The target was the REDY-like protein HapK from Sphingomonadaceae.

Target sequence: MRYILHVTSRAVAGREAEYDRWYDEVHSVEMCRLPGILSCTRYRELDMTGTETGLFVADYEVETNDPAALLNSVFAAAPTMRLTDSIDMESPRFTFLKPTGPERI

Starting antibody Fv, each chain numbered sequentially: VH: QVQLVQSGAEVKKPGASVKVSCKASGYDNTYAFIHWVRQAPGQGLEWMGYIFDLFDITKYNEKFKGKATMTSDTSASTAYMELSSLRSDDTAVYYCARRDSPTTVPKEYWGQGTTVTVSS VL: DIVMTQSPSTLSASVGDRVTITCKASQSIGRRLAWYQQKPGKAPKLLISDASKLASGVPSRFSGSGSGTEFTLTISSLQPDDFATYFCQQRYSSPRTFGQGTKLEIK

All structures and binding changes described here were predicted by computation, not measured.

## Step 1: Heavy-chain 31 and 102

The predicted interaction benefited from heavy-chain Tyr31Trp and Pro102Gly. The larger tryptophan kept the tyrosine's contacts with target Phe75 and Phe94 and also reached Pro92. Proline had rested against target Phe94, whereas glycine formed backbone-to-backbone hydrogen bonds with Pro92 and Phe94, plausibly helped by the amide hydrogen that proline lacks. Either substitution could have supplied the gain, and the variant became the template.

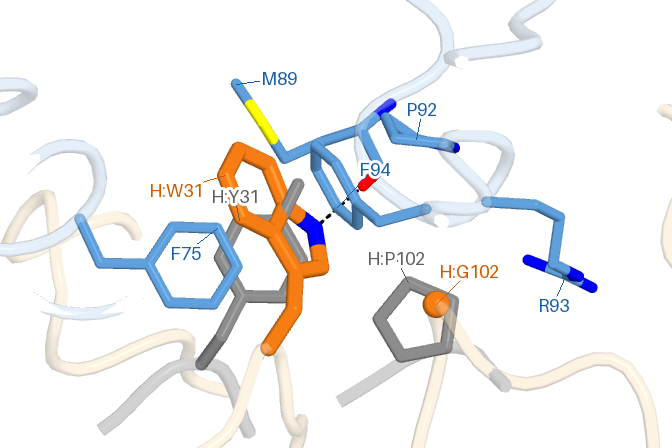
Heavy-chain Tyr31Trp and Pro102Gly near target Phe75, Pro92 and Phe94, with old side chains gray, new ones orange and target residues blue. In every panel, a dashed line is a polar contact in that particular model; the description keeps to bonds found in a majority of the models.

## Step 2: Heavy-chain 99 and light-chain 96

With heavy-chain Arg99Val and light-chain Arg96Lys, the modelled interaction was reinforced. Both arginines had formed salt bridges with target Glu90, and the light-chain one also with Asp88. Lysine retained the Glu90 bridge, while valine made no lasting contact, so Glu90 apparently did not need both positive partners. Heavy-chain Ser101 gained a backbone hydrogen bond to target Arg93, although some other contacts lapsed. Both substitutions were kept.

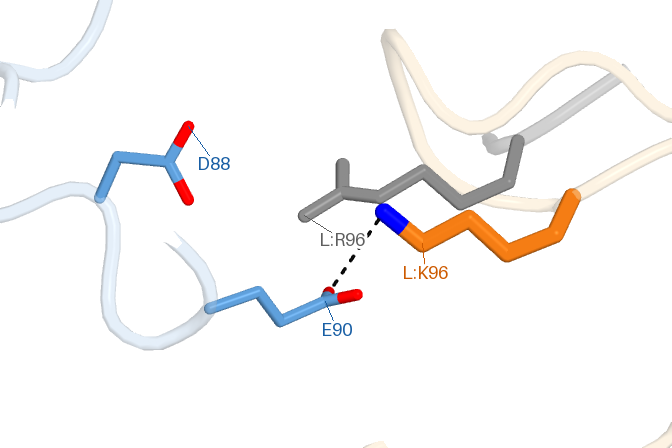
Light-chain Arg96Lys beside target Asp88 and Glu90.

## Step 3: Heavy-chain 50 and 101

The variant with heavy-chain Tyr50Lys and Ser101Asp was predicted to bind far less tightly than the template. Tyrosine had lain against target Glu90, and serine had made the backbone hydrogen bond to Arg93. The variant could not be placed reliably on the target, so its contacts offered no explanation, though new charges in a closely fitted region may have been costly. It was discarded.

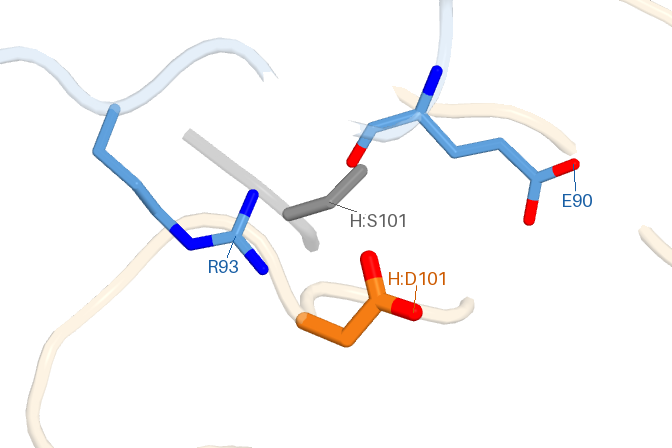
Heavy-chain Ser101Asp, overlaid on the template's pose, with target Glu90 and Arg93.

## Step 4: Heavy-chain 103 and light-chain 96

The computed interaction was essentially unaffected by heavy-chain Thr103Glu and light-chain Lys96Tyr. Glutamate preserved threonine's backbone hydrogen bond to target Arg93. Tyrosine replaced the salt bridge to target Glu90 with a hydrogen bond and close packing, which may have compensated for the missing charge. The template was unchanged.

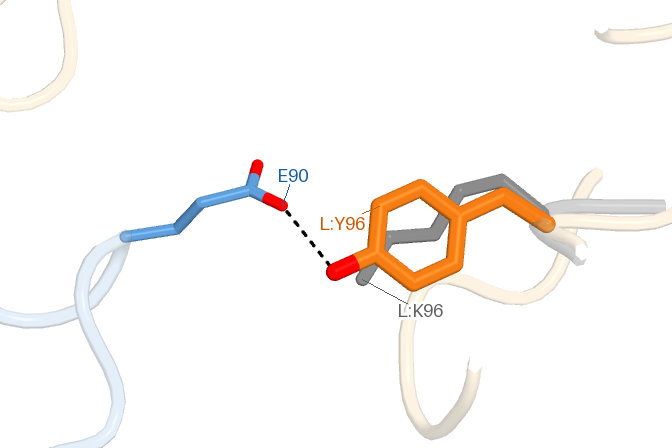
Light-chain Lys96Tyr next to target Glu90.

## Step 5: Heavy-chain 55 and 104

Heavy-chain Phe55Leu and Thr104Pro strengthened the predicted interaction. Like phenylalanine, leucine covered the target's hydrophobic patch of Ala78, Pro79, Leu83 and Met89, and heavy-chain Ile57 now reached Met89 too. Proline kept threonine's contact with target Thr95, while heavy-chain Thr103 lost its bond to Arg93. A better fit in the patch or a stiffer CDR-H3 could explain the gain. Both were carried forward.

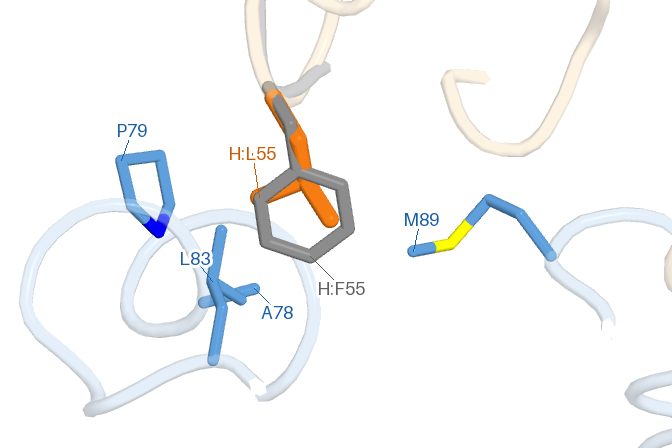
Heavy-chain Phe55Leu among target Ala78, Pro79, Leu83 and Met89.

## Step 6: Heavy-chain 31 and 50

With heavy-chain Trp31Val and Tyr50Asn, binding was expected to be much weaker than the template's. The small valine lost tryptophan's hold on target Phe75, Pro92 and Phe94. Asparagine hydrogen-bonded to target Glu90 in place of tyrosine's packing, and heavy-chain Leu55 and Ile57 came away from target Met89. The new polar bond probably could not repay so much lost nonpolar contact. Neither substitution was kept.

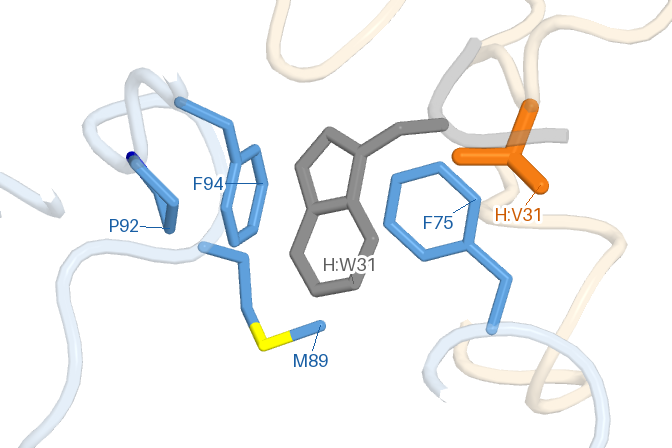
Heavy-chain Trp31Val with target Phe75, Pro92 and Phe94.

## Step 7: Heavy-chain 52 and 55

Under heavy-chain Phe52Met and Leu55Asp, the modelled interaction suffered badly. Methionine maintained phenylalanine's contact with target Met89, but aspartate lost the whole patch that leucine had covered. Heavy-chain Ile57 and Pro104 also lost their packing. Burying a carboxylate against nonpolar groups is costly, making aspartate the likelier cause. The pair was dropped.

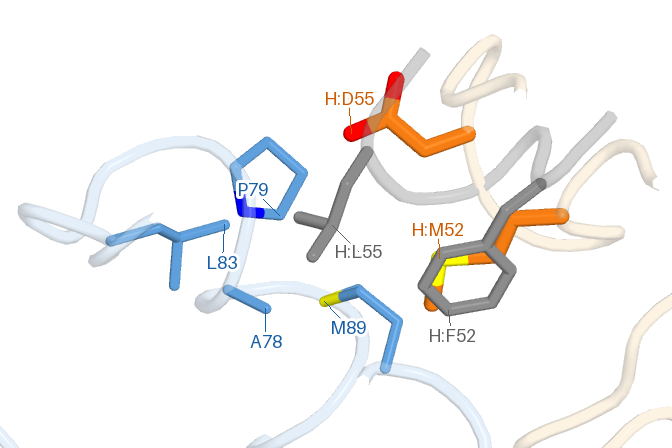
Heavy-chain Leu55Asp and Phe52Met near target Ala78, Pro79, Leu83 and Met89.

## Step 8: Heavy-chain 29 and 102

Heavy-chain Asn29Glu and Gly102Ala reinforced the computed interaction. Alanine retained glycine's backbone hydrogen bond with target Phe94 and added contact with Phe75, suggesting that there was room for a methyl group. Asparagine had only grazed target Phe75, and glutamate found no stable partner. Light-chain Arg32 also settled against target Arg10. This variant became the template.

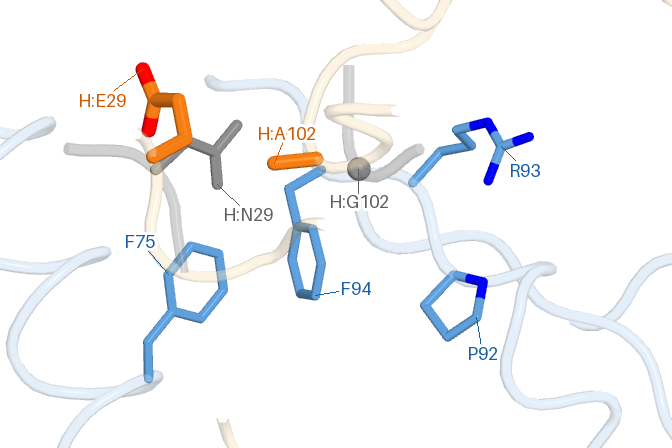
Heavy-chain Gly102Ala and Asn29Glu with target Phe75, Pro92, Arg93 and Phe94.

## Step 9: Heavy-chain 55 and 101

The heavy-chain Leu55Val and Ser101Gly variant was predicted to bind much less tightly. The shorter valine still met target Ala78, Pro79 and Leu83 but no longer reached Met89. Serine only brushed target Glu90, Pro92 and Arg93 in this comparison, and glycine brushed just Pro92 and Arg93. Lost reach and a looser loop may both have mattered. The template stood.

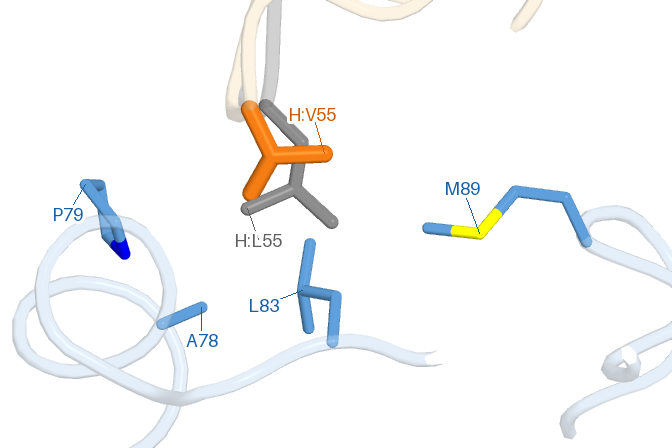
Heavy-chain Leu55Val beside target Ala78, Pro79, Leu83 and Met89.

## Step 10: Heavy-chain 28 and 103

With heavy-chain Asp28Leu and Thr103Ser, the predicted interaction benefited. Neither residue at position 28 engaged the target consistently, and serine, like threonine, only skimmed target Arg93 and Phe94. The contacts did not explain the improvement. Both substitutions entered the template.

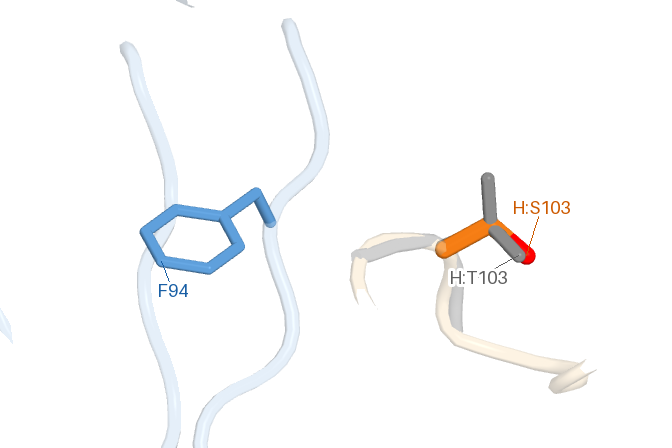
Heavy-chain Thr103Ser near target Phe94.

## Step 11: Heavy-chain 54 and light-chain 96

Heavy-chain Leu54Met and light-chain Lys96His undermined the modelled interaction. Methionine touched target Phe75 as leucine had, while histidine exchanged the salt bridge to target Glu90 for a hydrogen bond. Lost charge alone seemed an incomplete explanation, since neutral tyrosine had been tolerated in step 4. Histidine lacked that tyrosine's packing, however, and methionine may also have contributed. Neither was retained.

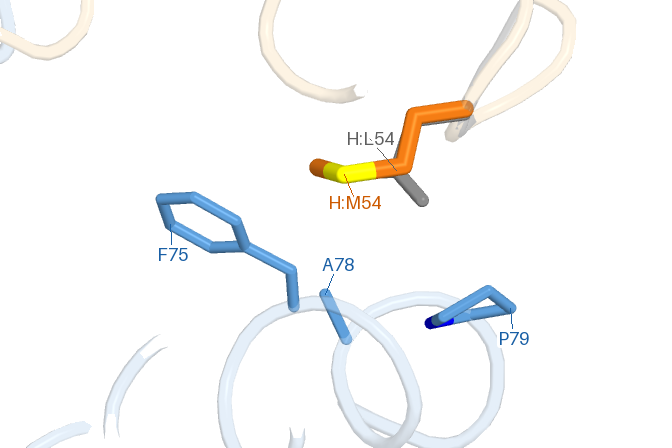
Heavy-chain Leu54Met with target Phe75, Ala78 and Pro79.

## Step 12: Heavy-chain 55 and 101 again

The variant carrying heavy-chain Leu55Phe and Ser101Lys was expected to bind far more weakly. Phenylalanine, present in earlier templates, covered the same patch as leucine. Lysine lay against target Glu90 and bonded to its backbone, but replaced serine's bond to target Arg93 with a nearby like charge, a plausible source of repulsion. Heavy-chain His35 and Leu54 also lost their respective contacts with target Glu90 and Phe75. The variant was set aside.

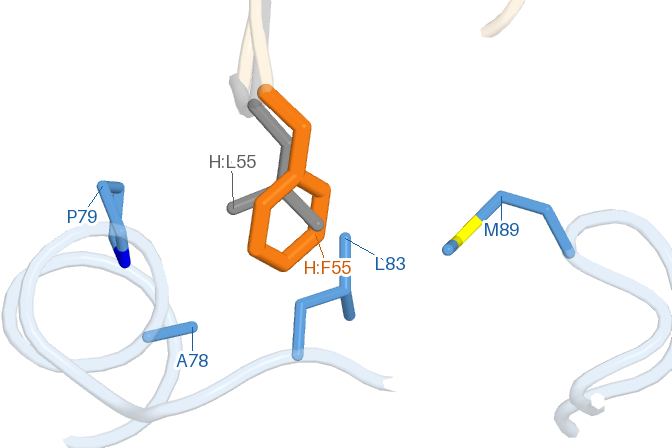
Heavy-chain Leu55Phe among target Ala78, Pro79, Leu83 and Met89.

## Step 13: Heavy-chain 33 and 104

With heavy-chain Phe33Leu and Pro104His, the computed interaction suffered greatly. Leucine kept phenylalanine's partners, target Met89 and Glu90, and position 104 remained marginal. However, heavy-chain His35 and Ser101 lost their hydrogen bonds to the target, and Ala102 left target Phe75. Removing the flat ring or the rigid proline may have shifted these neighbours, and new contacts from light-chain Lys96 did not compensate. The template was retained.

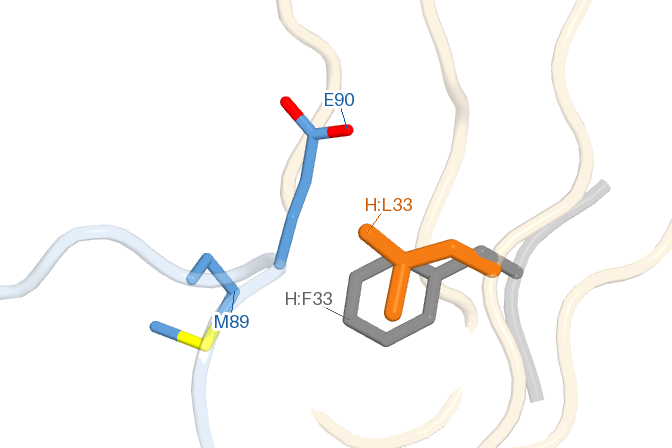
Heavy-chain Phe33Leu beside target Met89 and Glu90.

## Step 14: Heavy-chain 50 and 57

Heavy-chain Tyr50Met and Ile57Leu severely weakened the predicted interaction. Methionine still lay against target Glu90, but heavy-chain His35 lost its hydrogen bond there. Leucine only grazed target Met89, where isoleucine had fitted closely, and light-chain Tyr92 left target Ala13. Side-chain shape appeared to matter beyond hydrophobicity. Both substitutions were dropped.

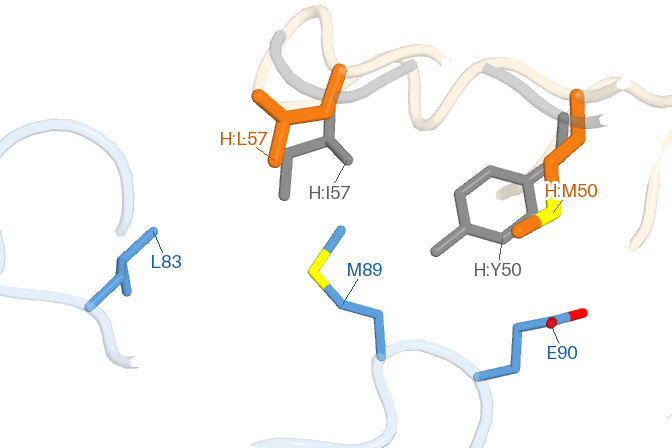
Heavy-chain Tyr50Met and Ile57Leu near target Leu83, Met89 and Glu90.

## Step 15: Heavy-chain 101 and light-chain 32

The variant with heavy-chain Ser101Phe and light-chain Arg32Lys was modelled as binding far less tightly. Phenylalanine pressed against target Glu90 and Arg93 without serine's backbone hydrogen bond. Heavy-chain His35 and Tyr50 lost Glu90, and Leu55 lost target Met89, which suggested crowding. Lysine kept the salt bridge to target Asp88 but shed both the packing and the like-charge proximity to Arg10. Neither was adopted.

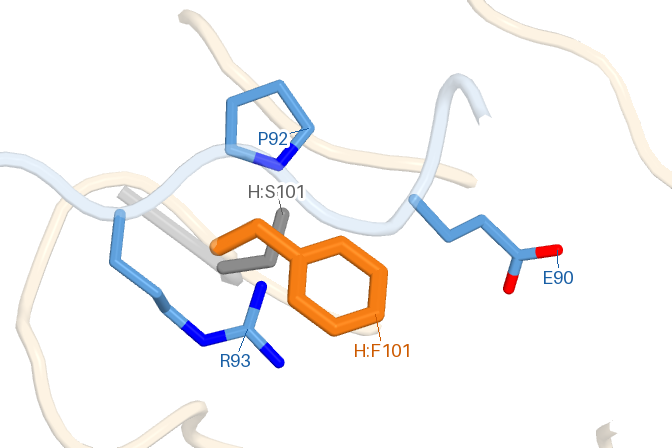
Heavy-chain Ser101Phe with target Glu90, Pro92 and Arg93.

## The resulting design

The best design came from step 10 and was predicted to bind far better than the starting antibody. It carried heavy-chain Asp28Leu, Asn29Glu, Tyr31Trp, Phe55Leu, Arg99Val, Pro102Ala, Thr103Ser and Thr104Pro, plus light-chain Arg96Lys.

Final sequence: VH: QVQLVQSGAEVKKPGASVKVSCKASGYLETWAFIHWVRQAPGQGLEWMGYIFDLLDITKYNEKFKGKATMTSDTSASTAYMELSSLRSDDTAVYYCARVDSASPVPKEYWGQGTTVTVSS VL: DIVMTQSPSTLSASVGDRVTITCKASQSIGRRLAWYQQKPGKAPKLLISDASKLASGVPSRFSGSGSGTEFTLTISSLQPDDFATYFCQQRYSSPKTFGQGTKLEIK

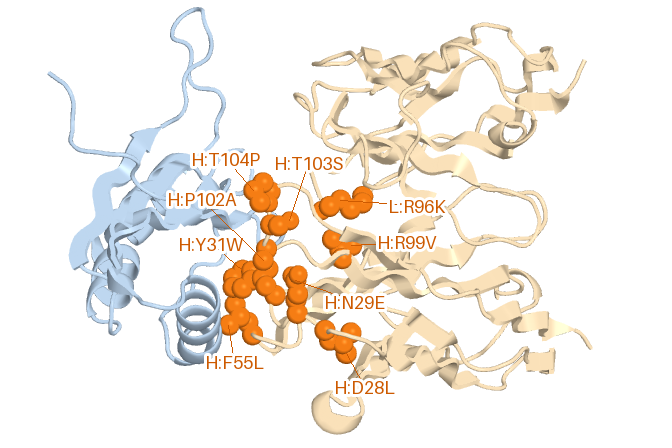
The final complex, with the target pale blue, the antibody pale orange and side chains that differ from the start as orange spheres.

## What the predictions favored

Because substitutions came in pairs, preferences at single positions remained inferences. On the target's nonpolar surface, the predictions favored a large aromatic at heavy-chain 31, against Phe75, Pro92 and Phe94, and leucine at heavy-chain 55, against Ala78, Pro79, Leu83 and Met89. Heavy-chain Phe33, Phe52 and Ile57 gathered around target Met89, while Leu54 met target Phe75. Along the target's Arg93 and Phe94, small residues making backbone hydrogen bonds fared best, namely heavy-chain Ser101 and Ala102.

Target Glu90 was well served by heavy-chain Phe33 and Tyr50 as aromatic neighbours, heavy-chain His35 as a hydrogen-bond partner, and light-chain Lys96 as a countercharge, with tyrosine tolerated in place of that lysine. Light-chain Arg32 paired with target Asp88.

The predictions argued against shrinking heavy-chain 31, placing a shorter or charged residue at heavy-chain 55, or removing the rings at heavy-chain 33 and 50. Heavy-chain Ser101 looked best left alone, since every variant that replaced it, whether with aspartate, glycine, lysine or phenylalanine, was predicted to bind far worse.